Student: The site on this target, a protein disulfide-isomerase from Flavobacteriaceae, features a loop tryptophan right beside a cysteine. The binder is a 94-residue minibinder.

The target sequence: MVGQMKKLLFITFCMLFGTLQAQLWQENFDAAVALANEEDKPIILVFSGSDWCAPCIRLKRKVFDSDDFKNYASSHYVLYNADFPRKKKNQLPADKLDSHKSLAEKYNPRGHFPLVVIMDKQESVLGITSYSPRNTTKEYISLLNDFLK

The starting binder: GNEVFMNKLAKGLSFDKLMKLISKVVNTIDDMVIAKTGIDDPELIALSYEEIAEDEWLITVEVSPRVFKSEKEAEEFEKELKEKIQKLYEEVKQ

Tutor: That tryptophan is the target's Trp52, and the site also includes a basic loop running from Arg86 to Lys89. All structures and binding effects here are computed, not measured.

Student: What does swapping the binder's Ser23 to Asp do?

Tutor: It scores below the start, which remains our template, the best design so far. Ser23, in the first helix, rests against the target's Arg86. Asp might seem a natural partner, but the variant has no reliable pose to interpret.

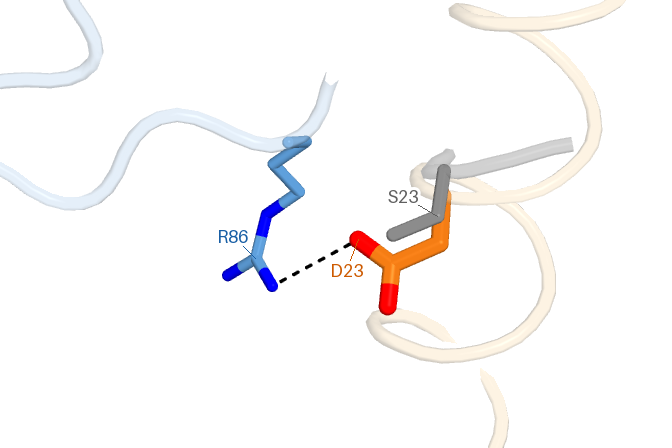
Ser23 to Asp near the target's Arg86, with the old side chain gray, the new one orange and target residues blue. Dashes in these pictures mark polar contacts in a single prediction; the text follows the consensus of the predictions, so the two can differ.

Student: And Pro42 to Asp with Pro65 to Ser?

Tutor: That variant scores far above the template and replaces it. Pro42, in a loop, only grazes the target's Ile57 and Lys87, whereas Asp forms salt bridges with Lys87 and Lys89 and hydrogen bonds to Asn90. The binder's Leu47 stops packing on Trp52, and position 65 has no lasting contact either way. Charge pairing plausibly explains the gain, though the swaps come together.

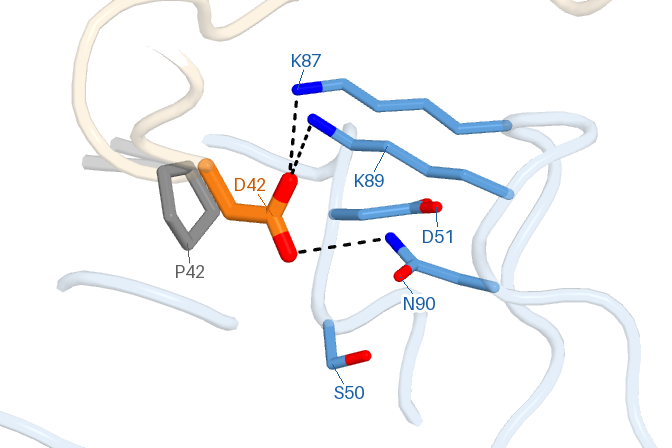
Pro42 to Asp, with the target's Asp51, Lys87, Lys89 and Asn90.

Student: What about Ser23 to Asp on this template?

Tutor: It is expected to hurt badly. Asp does form a salt bridge with Arg86, but the binder's Met19 and Val26 lose their packing on that arginine, and its Glu43 loses a salt bridge to the target's Arg61. The new pair may cost more than it brings.

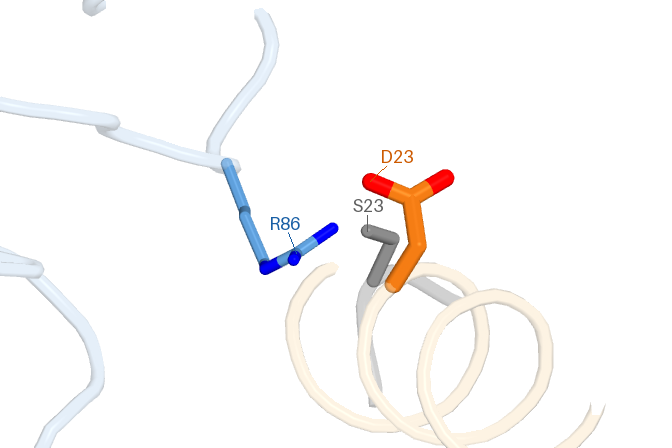
Ser23 to Asp beside the target's Arg86.

Student: Met19 to Asn?

Tutor: This scores above the template and is carried forward. Met, in the first helix, simply leans on Arg86. Asn hydrogen bonds to it, with a backbone hydrogen bond as well, and the binder's Ile22 now packs there too. A small amide seems to suit this arginine.

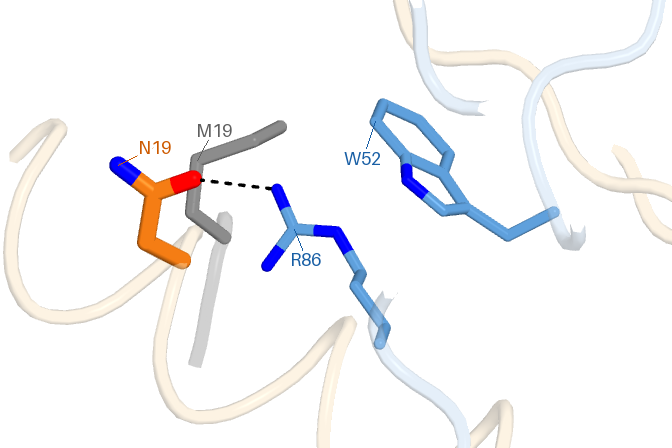
Met19 to Asn, with the target's Trp52 and Arg86.

Student: How about Glu83 to Lys with Leu88 to Phe?

Tutor: The pair is expected to hurt. Both sit in the binder's second helix, with no persistent target contact before or after. Leu47 regains its packing on Trp52, so the contacts don't explain the drop.

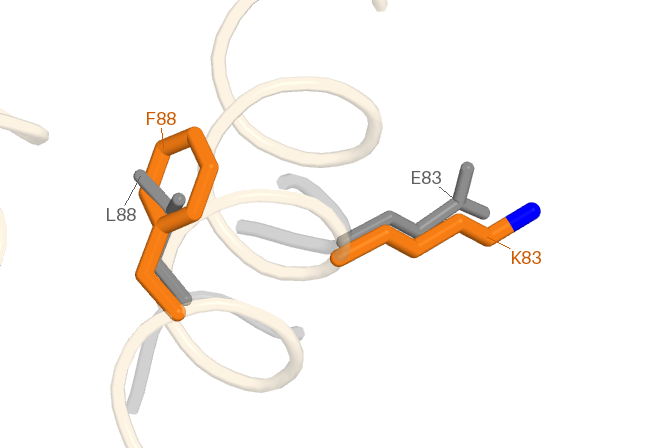
Glu83 to Lys and Leu88 to Phe, with no target residue near enough to draw.

Student: Lys8 to Phe with Ser23 to Asp?

Tutor: It scores about level, and the template stays. Position 8, in the first strand, holds no target contact as either residue. Ser23 hydrogen bonds to Arg86 in this template, and Asp trades that for a salt bridge. The binder's Asp30 also gains one with Lys89, without a net benefit.

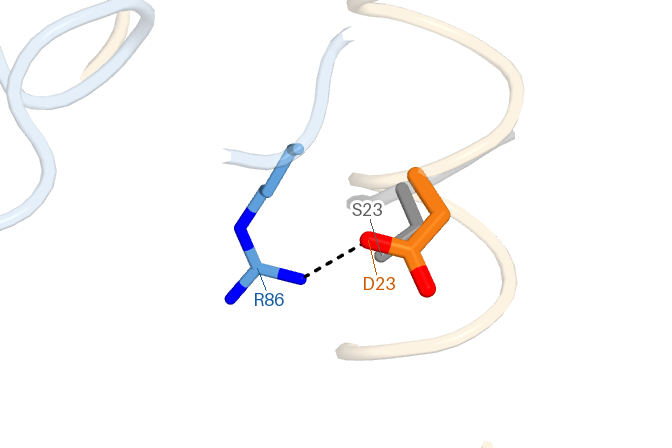
Ser23 to Asp next to the target's Arg86.

Student: Suppose Ser23 to Asp comes with Asp42 to Pro?

Tutor: That scores below the template. Asp23 again pairs with Arg86, but Pro gives up the bonds to Lys87, Lys89 and Asn90 and merely brushes the target. This fits a useful role for Asp42, though either swap could contribute.

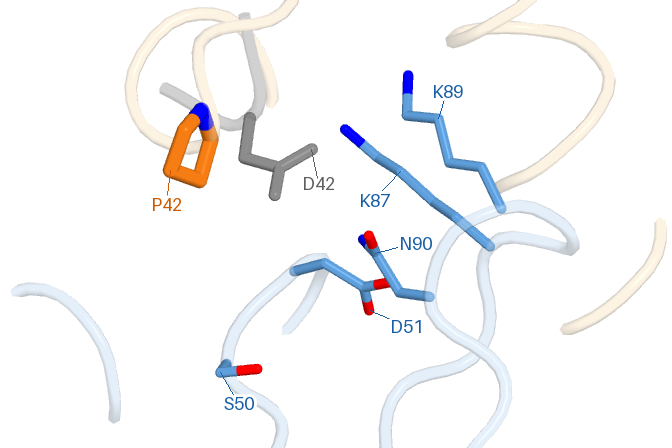
Asp42 to Pro, with the target's Asp51, Lys87, Lys89 and Asn90.

Student: Ile45 to Gly with Ser70 to Asn?

Tutor: These are expected to help, and the variant becomes the template. Ile45, in the second strand, packs against Lys87, and Gly loses that contact. Loop position 70 has no lasting contact either way. Asp42 drops its bond to Asn90, but new packing appears: Asp42 on the target's Asp51, Glu43 on Ile57 and Leu47 on Trp52. Removing bulk may let the neighbors settle, though neither swap is tested alone.

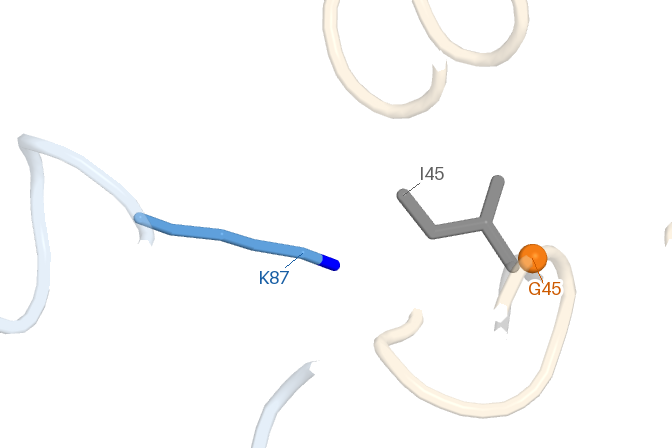
Ile45 to Gly near the target's Lys87.

Student: What happens with Phe15 to Ile and Val26 to Phe?

Tutor: The variant falls far below the template. In the first helix, position 15 shifts from the target's Gly111 to Arg110, while Phe26 touches Trp52, Arg86 and Lys87 just as Val does. The binder's Asp40 and Asp41 gain bonds to the basic loop, but Asn19 and Asn27 lose backbone hydrogen bonds involving Arg86, and Ile22 comes off it. Perhaps the larger ring displaces the helix, although Ile15 may share the blame.

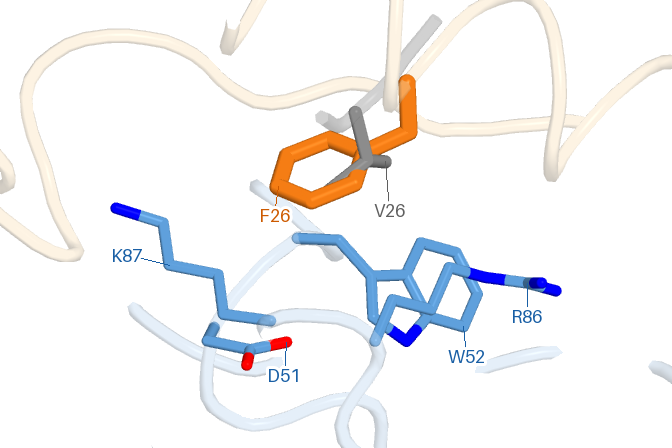
Val26 to Phe, with the target's Trp52, Arg86 and Lys87.

Student: Glu43 to Asp with Leu47 to His?

Tutor: Together they are expected to hurt a great deal, and no dependable pose emerges. In the template, Glu43 reaches from its loop to Ile57 and Arg61. Leu47, in the second strand, packs on Trp52 and pairs its backbone with those of Trp52 and Ala54. A shorter acid might fall short, and a polar ring might fit poorly.

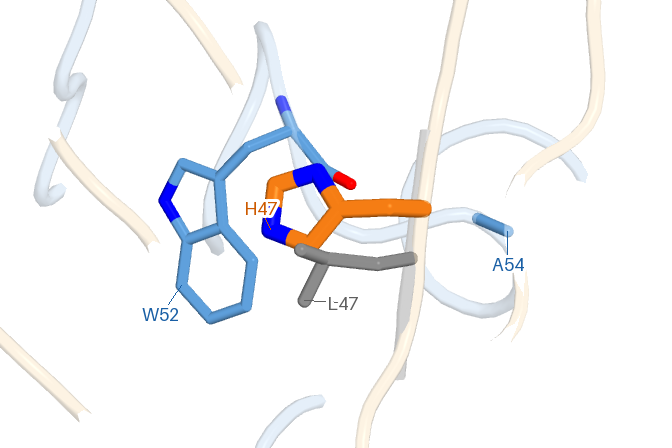
Leu47 to His, with the target's Trp52 and Ala54.

Student: Phe15 to Tyr?

Tutor: It scores about even with the template, so Phe stays. Both rings lie against Gly111, and the added hydroxyl finds no new partner.

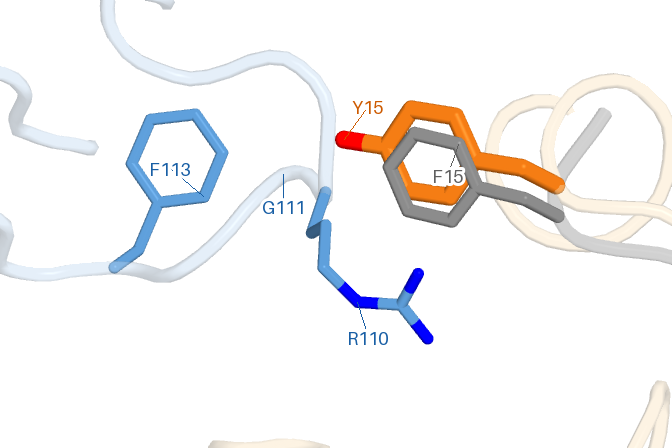
Phe15 to Tyr, with the target's Arg110, Gly111 and Phe113.

Student: Leu47 to Tyr?

Tutor: That lands far below the template, with no trustworthy pose. This swap stands alone, so position 47 itself is sensitive. A ring probably crowds the spot where Leu meets Trp52 and disturbs the backbone pairing, which would also fit the His variant.

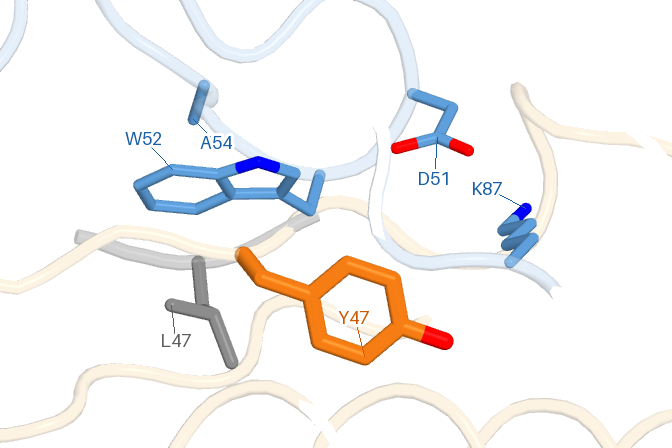
Leu47 to Tyr, with the target's Asp51, Trp52, Ala54 and Lys87.

Student: Asn19 to His?

Tutor: The swap is expected to hurt. His keeps the hydrogen bonding to Arg86 and adds packing, so the contacts give no clear reason. Since Asn also scores above Met, compactness may matter here.

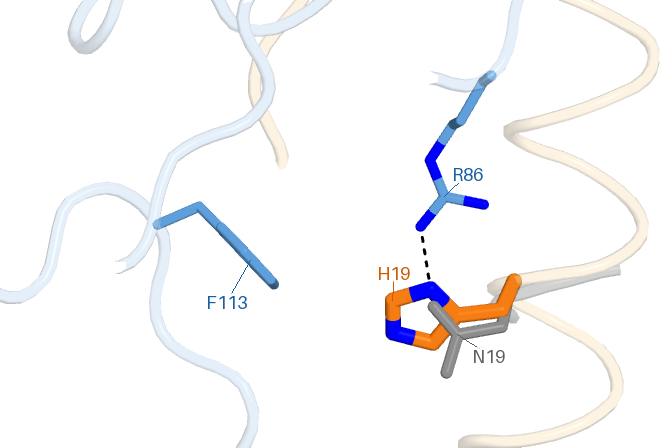
Asn19 to His, with the target's Arg86 and Phe113.

Student: Asn27 to Asp with Glu62 to Trp?

Tutor: This one scores below the template. Asn27, in the first helix, hydrogen bonds to the backbone of the target's Arg86 and Lys88, while Asp, which cannot donate such bonds, loses contact. In the third strand, Trp62 trades a salt bridge with the target's Arg58 for packing on Ala54. Either loss could matter.

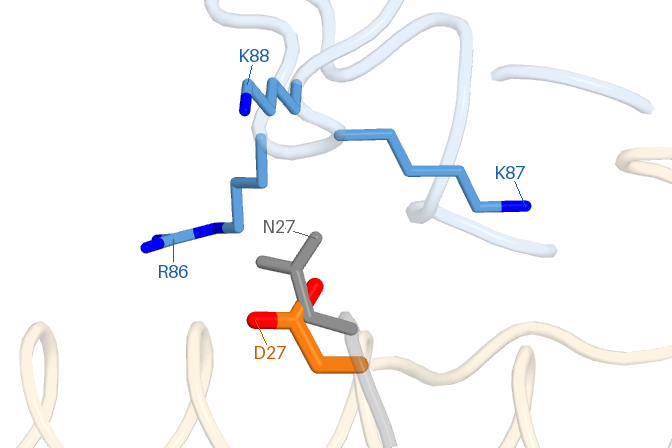
Asn27 to Asp, with the target's Arg86, Lys87 and Lys88.

Student: Phe15 to Leu with Tyr49 to Asp?

Tutor: A large drop below the template follows, and the pose is uncertain. Phe15 covers Gly111, while Tyr49, in the second strand, packs on Trp52 and hydrogen bonds to the Gly111 backbone. Losing both rings probably strips this patch, but their shares can't be separated.

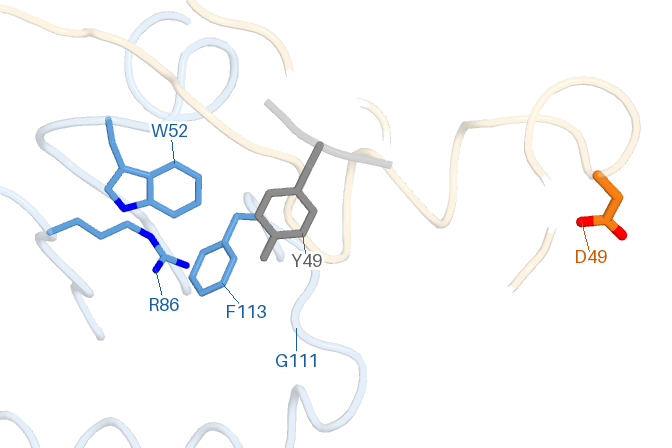
Tyr49 to Asp, with the variant laid onto the earlier design's pose, near the target's Trp52, Arg86, Gly111 and Phe113.

Student: Which design comes out best?

Tutor: The one carrying Met19 to Asn, Pro42 to Asp, Ile45 to Gly, Pro65 to Ser and Ser70 to Asn. It scores far above the start, with a confidently predicted interface.

Its sequence: GNEVFMNKLAKGLSFDKLNKLISKVVNTIDDMVIAKTGIDDDELGALSYEEIAEDEWLITVEVSSRVFKNEKEAEEFEKELKEKIQKLYEEVKQ

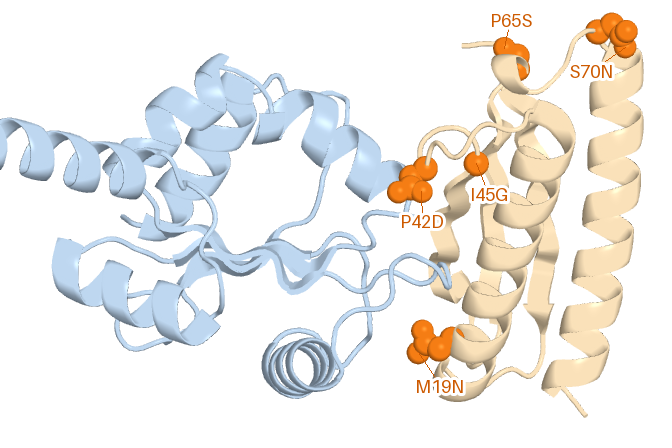
The whole final complex, with the target pale blue, the binder pale orange and side chains that differ from the start as orange spheres.

Student: So what does this target want from a binder?

Tutor: Around its Trp52, the predictions favor Leu47 on a backbone-paired strand, with Val26 and Tyr49 alongside, and Phe or Tyr at binder position 15 over Gly111. At Arg86 they favor neutral hydrogen bonders: Asn19, Ser23 and Asn27. The best design meets Lys87 and Lys89 with acids at 30, 40 and 42, Arg61 with Glu43, and Arg58 with Glu62. Gly is accommodated at 45.

The predictions argue against a ring at 47, His at 19 and Asp at 23, despite its salt bridge. On the weaker evidence of paired swaps, they also disfavor bulk at 26, Pro at 42, and giving up the aromatics at 15 and 49, the amide at 27 or the glutamates at 43 and 62.